Designing a nanobody against the quinol monooxygenase YgiN

Let's begin with a glutamate. It sits on a helix of our target, the bacterial quinol monooxygenase YgiN, a negative charge beside a run of small alanines. We are going to change a nanobody modelled against this surface and follow what happens. Every structure and every shift in binding here comes from computation, with nothing measured at the bench.

Here is the target: MIVIAGFYRFPVDQLEAVRPAMAKMIELSRAEPGCSHYAFSHDVVEPGLVRVSEAWQDEDALQAHATSAHMAEWRAASAAHGIHDRTITAYEVSGSRSL

And here is the starting nanobody: QVQLQESGGGLVQAGGSLRLSCAASGRTSSIQAMGWFRQAPGKEREFVAAVVWGSGSTYNADSVKGRFTISRDNAKNTVSLQMNSLKPEDTAVYYCAAQVTYDPYYDEFDYWGQGTQVTVSS

The predicted pose of the binder on its target:
Amino acid sequence: MIVIAGFYRFPVDQLEAVRPAMAKMIELSRAEPGCSHYAFSHDVVEPGLVRVSEAWQDEDALQAHATSAHMAEWRAASAAHGIHDRTITAYEVSGSRSL
Amino acid sequence: QVQLQESGGGLVQAGGSLRLSCAASGRTSSIQAMGWFRQAPGKEREFVAAVVWGSGSTYNADSVKGRFTISRDNAKNTVSLQMNSLKPEDTAVYYCAAQVTYDPYYDEFDYWGQGTQVTVSS
Repeated sequence: MIVIAGFYRFPVDQLEAVRPAMAKMIELSRAEPGCSHYAFSHDVVEPGLVRVSEAWQDEDALQAHATSAHMAEWRAASAAHGIHDRTITAYEVSGSRSL
Repeated sequence: QVQLQESGGGLVQAGGSLRLSCAASGRTSSIQAMGWFRQAPGKEREFVAAVVWGSGSTYNADSVKGRFTISRDNAKNTVSLQMNSLKPEDTAVYYCAAQVTYDPYYDEFDYWGQGTQVTVSS
């Protein structure tokens, strides 16, 4: 299983304008085979900071996501709204447990 | 690899029009999107417009909406930017860019042209 965690930044005045593209990206990513989690979240402390969390079954599922049509749409749409400081890490995990 | 060649820049009066073109060559079957960025002296490079290759969806920066139109020709691997109602603040070097990488750690356009100068005089 691969867990993705990190963030993007947007100009604060672009957040409402990019929200429909964020929603569409989330909807289509959650429908992908091998996606168990996909979310964008506003950081409660830093305006314009958007947290990203994802979980993928394996590398093949993540590769299918990275080459998807909705990923290409997201990259173009987010670029149009001033996305910057992309800081994303992939974690290969051997297990999980509820806390 | 993908190589990009811009053309169509030049000097134009305010209120005028220009059409930029960008031809892609090399491994063009992997192109997911193409677009245009611009950079004015002393400023950071900024997004202008993009077209998603498969769907034909277009995206424009707010500063150019209603004035600039991006279009594609898949048969020639070419994207064009029709720039109407040009303003002095549109003066910049315009770069063609292509997105071909699906690396989840890489969120920017992968390949860049050398740029073409657009100068809008008042």

We number each chain sequentially, without an antibody scheme, which makes our glutamate Glu73. It accepts hydrogen bonds from Ser55, Ser57 and Tyr59 in the binder's CDR2 loop, while the binder's Val52 rests against it. In CDR3, Gln99 lies against the target's Arg75, and Asp107 forms a salt bridge with the target's Arg86.

Substitutions are always in the binder. Each variant is built on the best design so far and compared with it; we call that design the reference.

1. We start with Tyr59Gly/Tyr102Gln, which ranks lower than the reference. Tyr59 bonds to the target's Glu73 and covers its Ala76 and Ala77, whereas Tyr102, in CDR3, only grazes its Gln63 and Thr67. Glycine can do neither of Tyr59's jobs, but the variant has no reliable pose, and we cannot separate the substitutions.

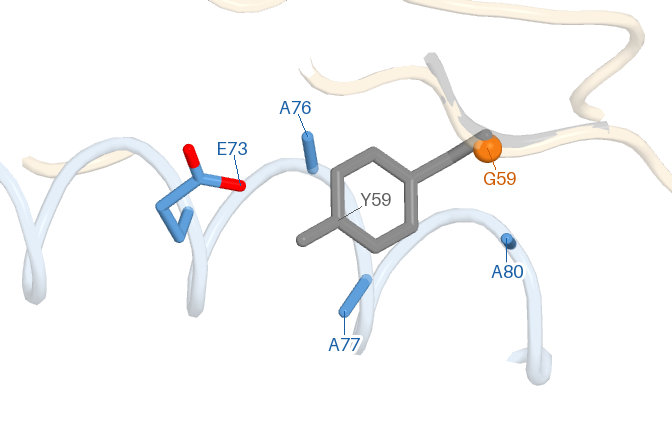
Tyr59Gly is laid onto the earlier design's pose, with the old side chain gray, the new residue orange, and target Glu73, Ala76, Ala77 and Ala80 blue. Dashes in these pictures mark polar contacts in a single prediction; only those that persist from model to model count as bonds in the text.

2. Val52Phe/Tyr105Gln is expected to reduce affinity. Val52 fits against the target's Ala72 and Glu73, and Tyr105, in CDR3, brushes its Arg86. A phenyl ring may be too bulky for the valine's place, though we have no dependable structure to check.

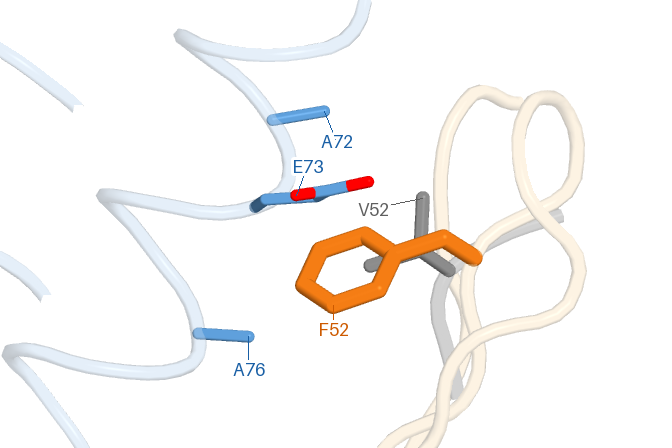
Val52Phe is shown with target Ala72, Glu73 and Ala76.

3. Next comes Ser55Gly/Ser57Asn/Tyr59Arg, and it is expected to hurt. Every side chain that bonds to the target's Glu73 changes at once, and the binder cannot be placed with confidence. Offering the glutamate a positive charge is apparently not enough to compensate.

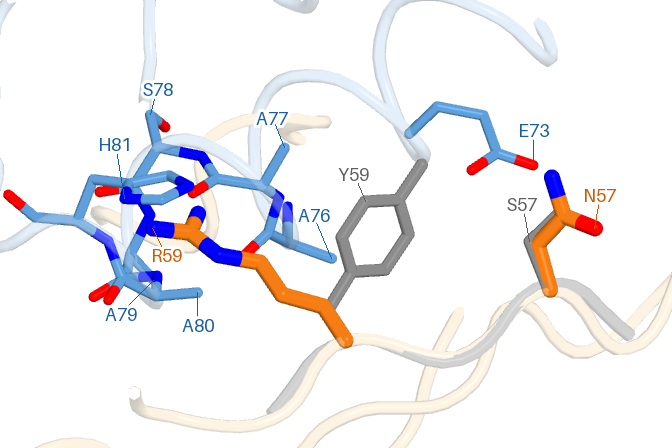
Tyr59Arg and Ser57Asn are laid onto the earlier pose, near target Glu73 and Ala76 through His81.

4. Tyr102Trp, on its own, ranks lower. The tyrosine only skims the target's Gln63 and Thr67, and with the larger ring the pose becomes uncertain. Such light contacts do not explain the result.

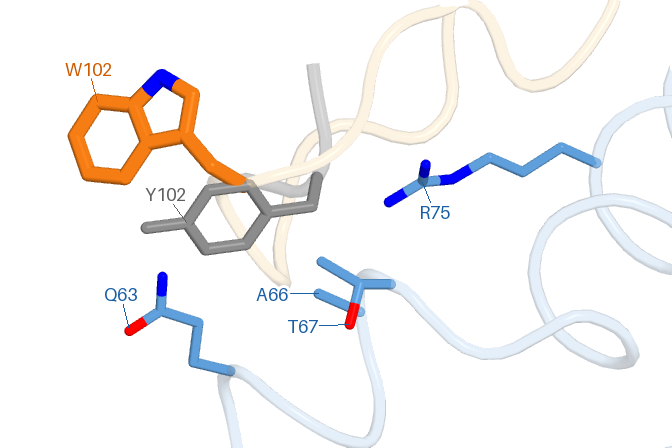
Tyr102Trp appears beside target Gln63, Ala66, Thr67 and Arg75.

5. With Tyr102Trp/Tyr105Phe, we expect reduced affinity. Both tyrosines have only glancing contacts, and no convincing pose emerges once they are replaced. Since the tryptophan ranks lower by itself, we learn little about removing the hydroxyl at 105.

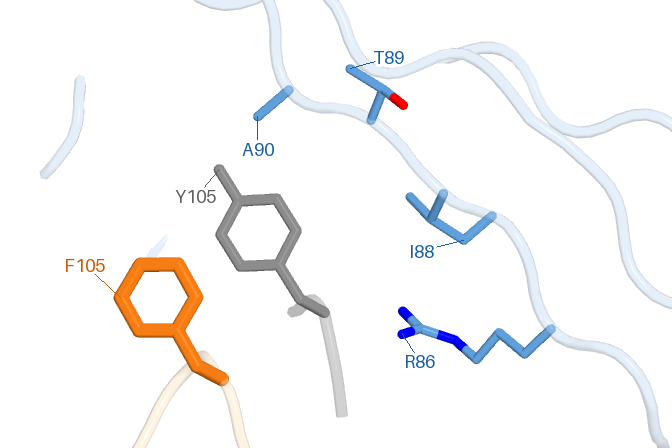
Tyr105Phe is laid onto the earlier pose, near target Arg86, Ile88, Thr89 and Ala90.

6. Val52Tyr is expected to hurt. Here position 52 changes alone: a compact side chain against the target's Ala72 and Glu73 becomes a large aromatic one. Crowding against the helix is a reasonable inference, although the new contacts are unresolved.

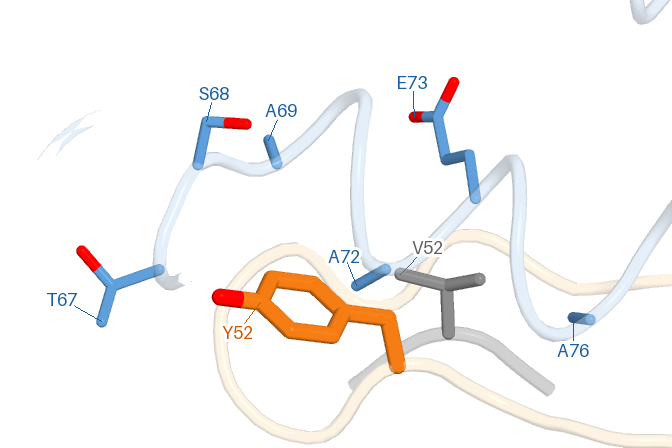
Val52Tyr is drawn with target residues including Ala69, Ala72, Glu73 and Ala76.

7. Tyr59Asp/Thr101Ser ranks below the reference. Thr101, in CDR3, has no lasting contact to lose, while aspartate at 59 removes the ring and could put a negative charge near the target's Glu73. Suspicion falls on the aspartate, but the paired changes and an uncertain pose leave that open.

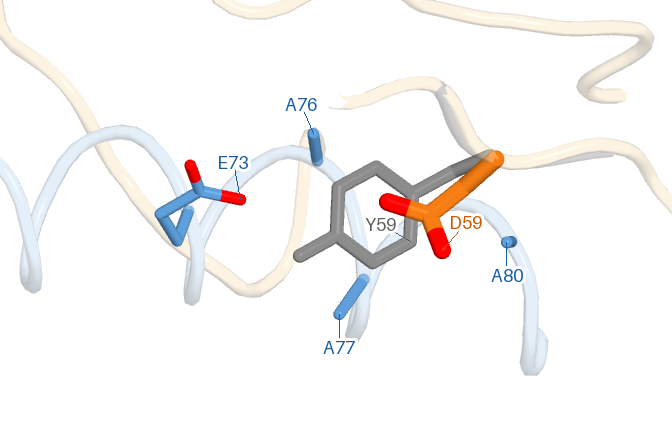
Tyr59Asp is laid onto the earlier pose, facing target Glu73, Ala76, Ala77 and Ala80.

8. Now take Tyr59Glu, which is expected to reduce affinity. A charged glutamate cannot donate the tyrosine's hydrogen bond to the target's Glu73, may repel it, and makes a poor cover for alanines. That is chemical reasoning only, since no trustworthy pose is found.

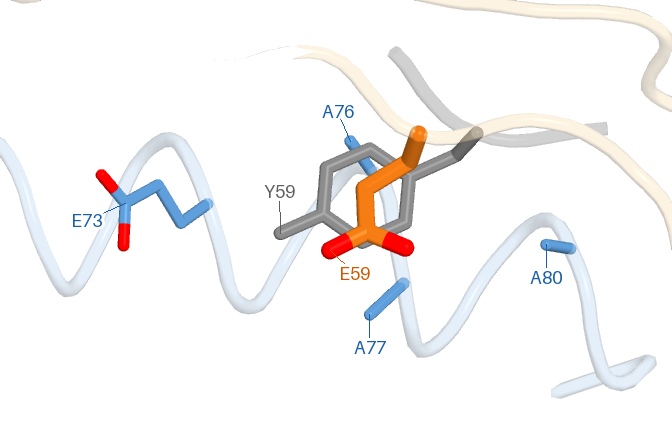
Tyr59Glu is shown with target Glu73, Ala76, Ala77 and Ala80.

9. Tyr59Ser ranks lower. Serine keeps a hydroxyl and adds no charge, yet the binder's placement is still in doubt, so repulsion cannot be the whole story. Tyrosine probably supplies both the reach to the target's Glu73 and a broad face for its Ala76 and Ala77.

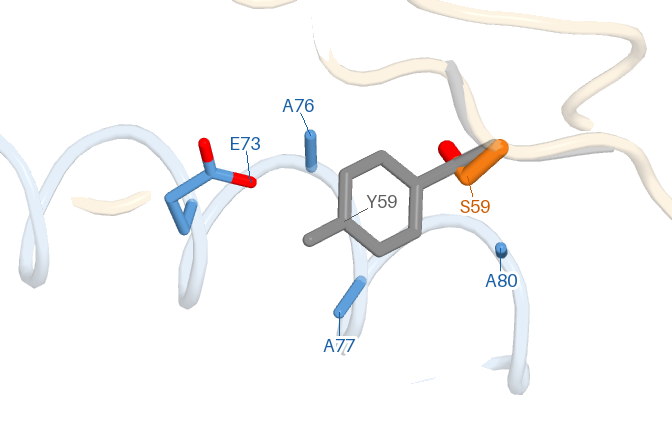
Tyr59Ser is laid onto the earlier pose, beside target Glu73, Ala76, Ala77 and Ala80.

10. The combination Ser55Asn/Tyr59Phe/Tyr105Asp is expected to hurt. Phenylalanine keeps the ring but lacks the hydroxyl that bonds to the target's Glu73. Another partner of that glutamate, Ser55, changes too, as does the light contact with the target's Arg86. Without a settled pose or separate tests, we cannot divide the blame.

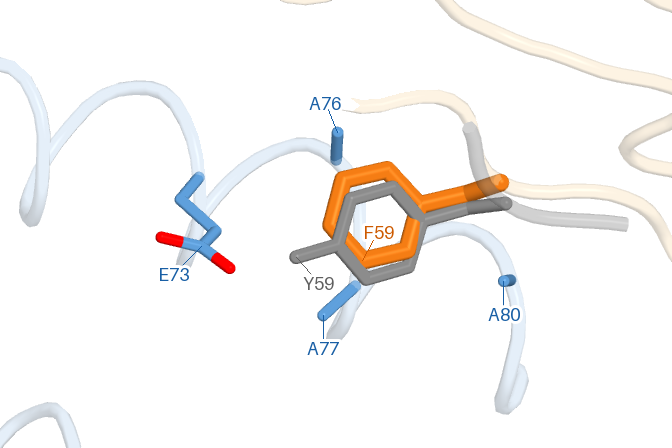
Tyr59Phe appears with target Glu73, Ala76, Ala77 and Ala80.

11. Ser55Asp/Tyr102Ile/Pro104Ala ranks lower. Ser55, a hydrogen-bond donor to the target's Glu73, becomes an acid, while the replaced CDR3 residues only brush its Gln63, Ala66 and Thr67. Charge repulsion is plausible, but the pose is too uncertain to show it. Our reference is still the starting design.

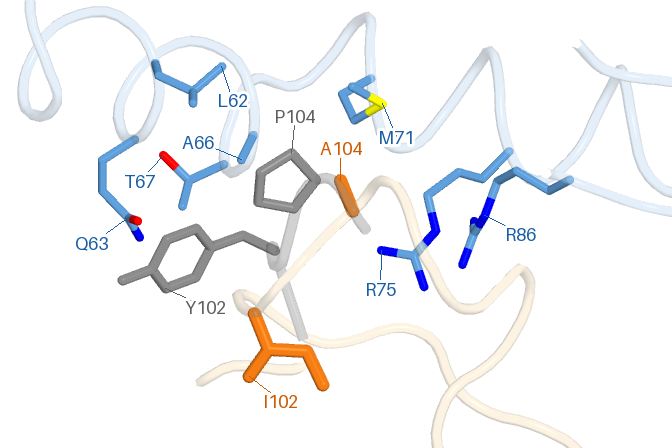
Pro104Ala and Tyr102Ile are drawn with target residues including Gln63, Ala66, Thr67 and Arg75.

12. Pro104Ala alone is expected to enhance affinity greatly, and it becomes the reference. The proline grazes the target's Ala66; the alanine instead grazes its Arg75, and the binder's Gln99 gains a hydrogen bond to that arginine. Proline restricts the backbone, so removing it may let CDR3 settle differently. Notice that the previous variant contains this same substitution, apparently masked by its companions.

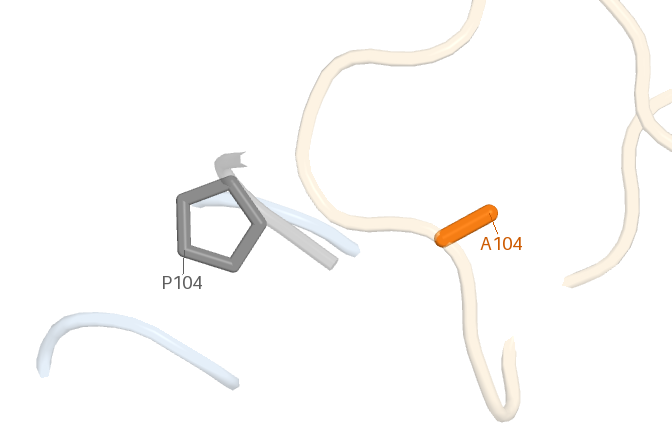
Pro104Ala is shown with the earlier binder laid onto the variant's pose and no target residue near enough to draw.

13. Tyr105Gln/Tyr106Phe ranks about level with the reference and is not kept. In the reference, Tyr105 now lies against the target's Leu62 and bonds through its backbone to Arg75; glutamine merely brushes Arg86. At 106, phenylalanine loses the tyrosine's hydrogen bond to the target's Glu54, but keeps the contact with Met71 and the backbone bond to Arg86, and adds packing against that arginine. The gains and losses may offset each other.

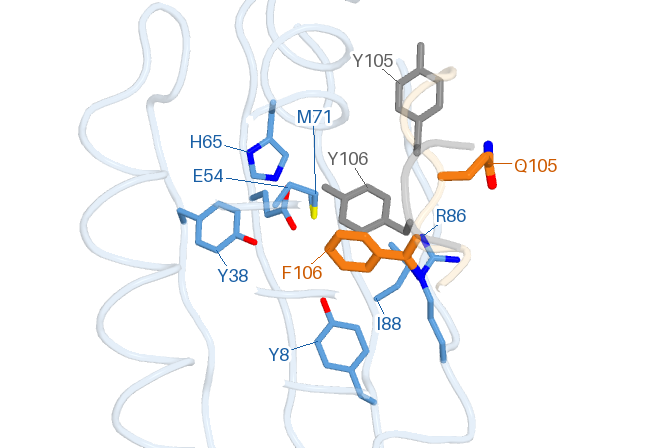
Tyr106Phe and Tyr105Gln appear among target residues including Glu54, Met71 and Arg86.

14. Ser57Asn/Tyr106Thr is expected to help, and we carry both substitutions forward. Asparagine's amide preserves the hydrogen bond to the target's Glu73. Threonine gives up the tyrosine's contacts with the target's Glu54 and Met71, and its backbone bonds to Arg75 in place of Arg86. A smaller residue may suit the loop, but the contacts do not clearly explain the gain, and neither substitution can claim it alone.

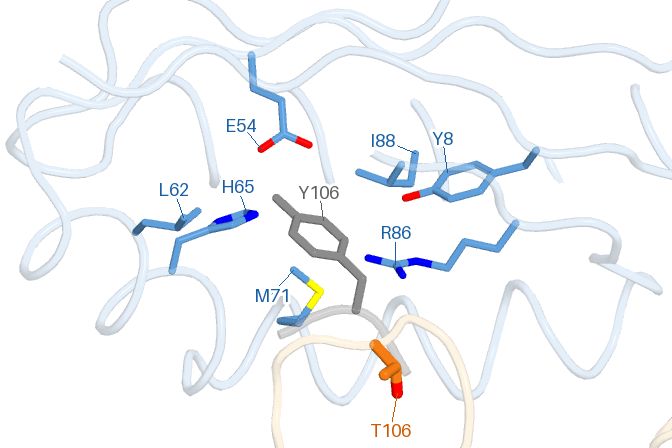
Tyr106Thr is shown with target residues including Glu54, His65, Met71 and Arg86.

15. For Tyr102Asp/Asp107Gly, predicted affinity is essentially unchanged, so the reference stays. Position 102 has no steady contact before or after. Glycine at 107 gives up a salt bridge to the target's Arg86 and a hydrogen bond to its Tyr8, and the binder's Ala104 loses its packing against Thr67. The salt bridge may be worth less than it looks, perhaps because charged groups must shed water to pair.

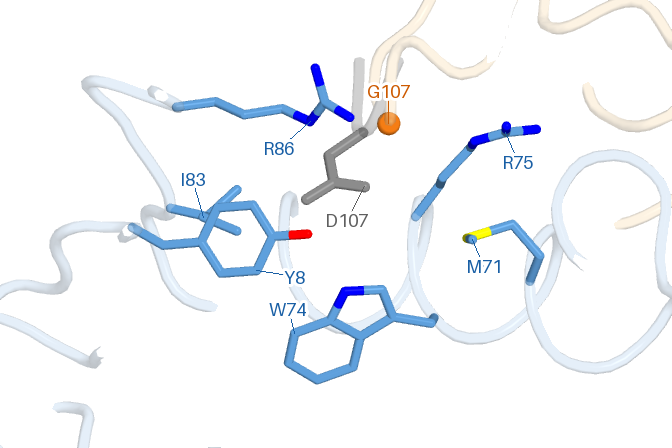
Asp107Gly is drawn with target residues including Tyr8, Arg75 and Arg86.

16. Ala33Ile/Tyr105Leu/Asp107Gly ranks higher and becomes the reference. In CDR1, where alanine has no steady contact, isoleucine reaches the target's Ala72, while the binder's Gln32 loses its packing there. Leucine at 105 drops the hydrogen bonds that tyrosine by now makes to the target's Glu59 and Gln63, but still covers Leu62, Gln63 and Ala66 and keeps a backbone bond to Arg86. Glycine again removes the salt bridge. Better nonpolar fit may explain the gain, though the credit belongs to the set.

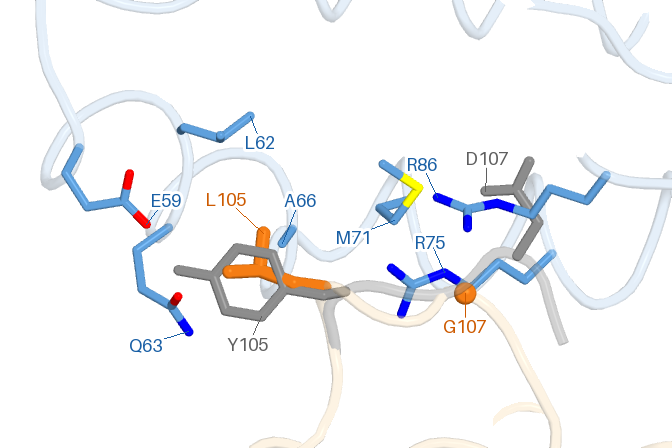
Tyr105Leu and Asp107Gly appear with target residues including Leu62, Gln63, Ala66, Arg75 and Arg86.

17. Tyr59Val is expected to reduce affinity sharply. Valine still meets the target's Ala76 and trades Ala77 for Ala80, but the hydrogen bond to Glu73 disappears. Elsewhere, the binder's Ile33 gains contact with the target's Arg75, and Leu105 loses contact with the target's Gln63. Nonpolar packing alone seems a poor substitute for tyrosine's ring and hydroxyl together.

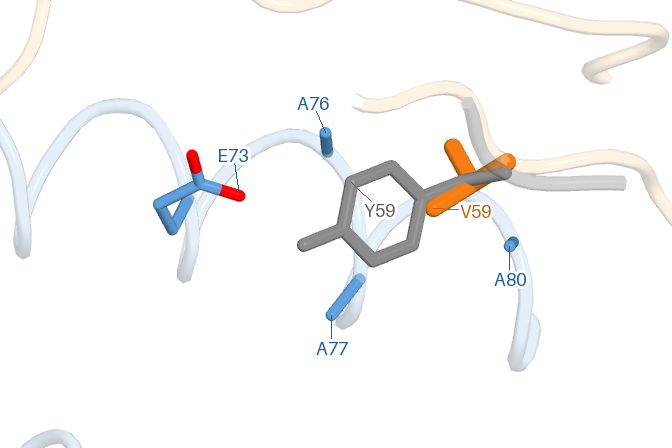
Tyr59Val is shown facing target Glu73, Ala76, Ala77 and Ala80.

18. Val52Leu/Gly107His ranks far lower. Leucine keeps valine's contacts with the target's Ala72 and Glu73. Histidine lies against its Arg75 and Arg86, which glycine only skims, and bonds to the latter. But look at the binder's other residues: Ser55 loses its hydrogen bond to Glu73, Asn57 its packing there, and Ala104 its backbone bond to Arg75. Added bulk at either position, or both, may push these neighbors out of place.

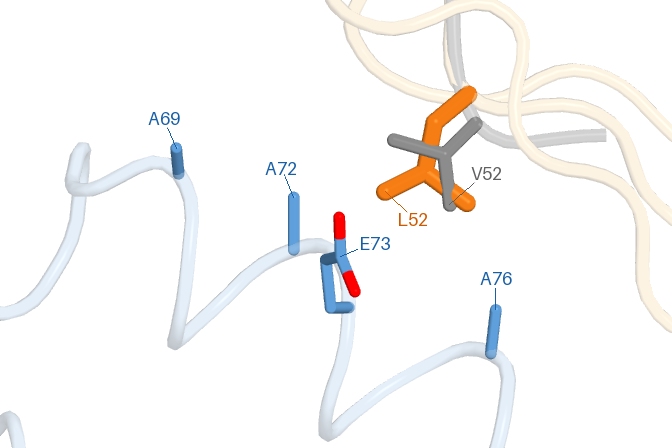
Val52Leu is drawn with target Ala69, Ala72, Glu73 and Ala76.

The best design overall is therefore variant 16, which carries Ala33Ile/Ser57Asn/Pro104Ala/Tyr105Leu/Tyr106Thr/Asp107Gly. It ranks far higher than the start, and its interface is predicted with confidence.

Here is its sequence: QVQLQESGGGLVQAGGSLRLSCAASGRTSSIQIMGWFRQAPGKEREFVAAVVWGSGNTYNADSVKGRFTISRDNAKNTVSLQMNSLKPEDTAVYYCAAQVTYDALTGEFDYWGQGTQVTVSS

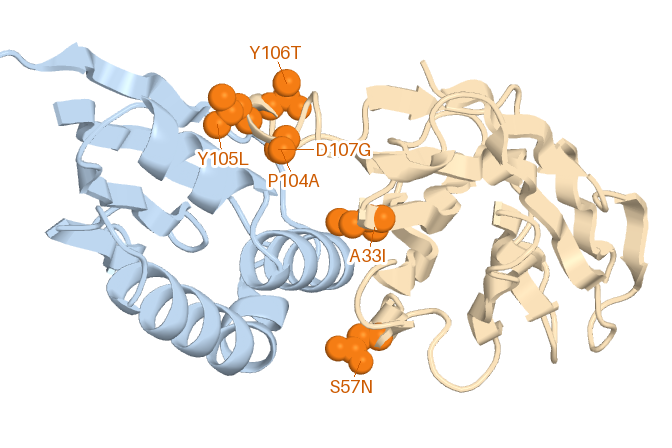
The whole final complex shows the target in pale blue and the binder in pale orange, with side chains that differ from the start as orange spheres.

So what does this target want from a binder? Around its Glu73, the predictions favor neutral hydrogen-bond donors: serine at 55, asparagine or serine at 57, and above all tyrosine at 59, whose ring also covers the target's Ala76 and Ala77. Over the other alanines they favor nonpolar side chains, with a compact valine at 52 and, as part of a set, isoleucine at 33. The binder's Gln32 and its framework residues Phe47 and Asp62 also contact the target, but no variant tests them.

In CDR3, the clearest predicted preference is alanine over proline at 104. The favored loop uses the backbone of residues 104 to 106 to bond with the target's Arg75 and Arg86, lays a leucine at 105 across the target's Leu62, Gln63 and Ala66, and stays small at 106 and 107, without a salt bridge.

The predictions argue against replacing Tyr59, enlarging Val52 or putting tryptophan at 102, and more tentatively against an acid at 55 or histidine at 107. They also suggest judging any new contact by what the rest of the interface gives up for it.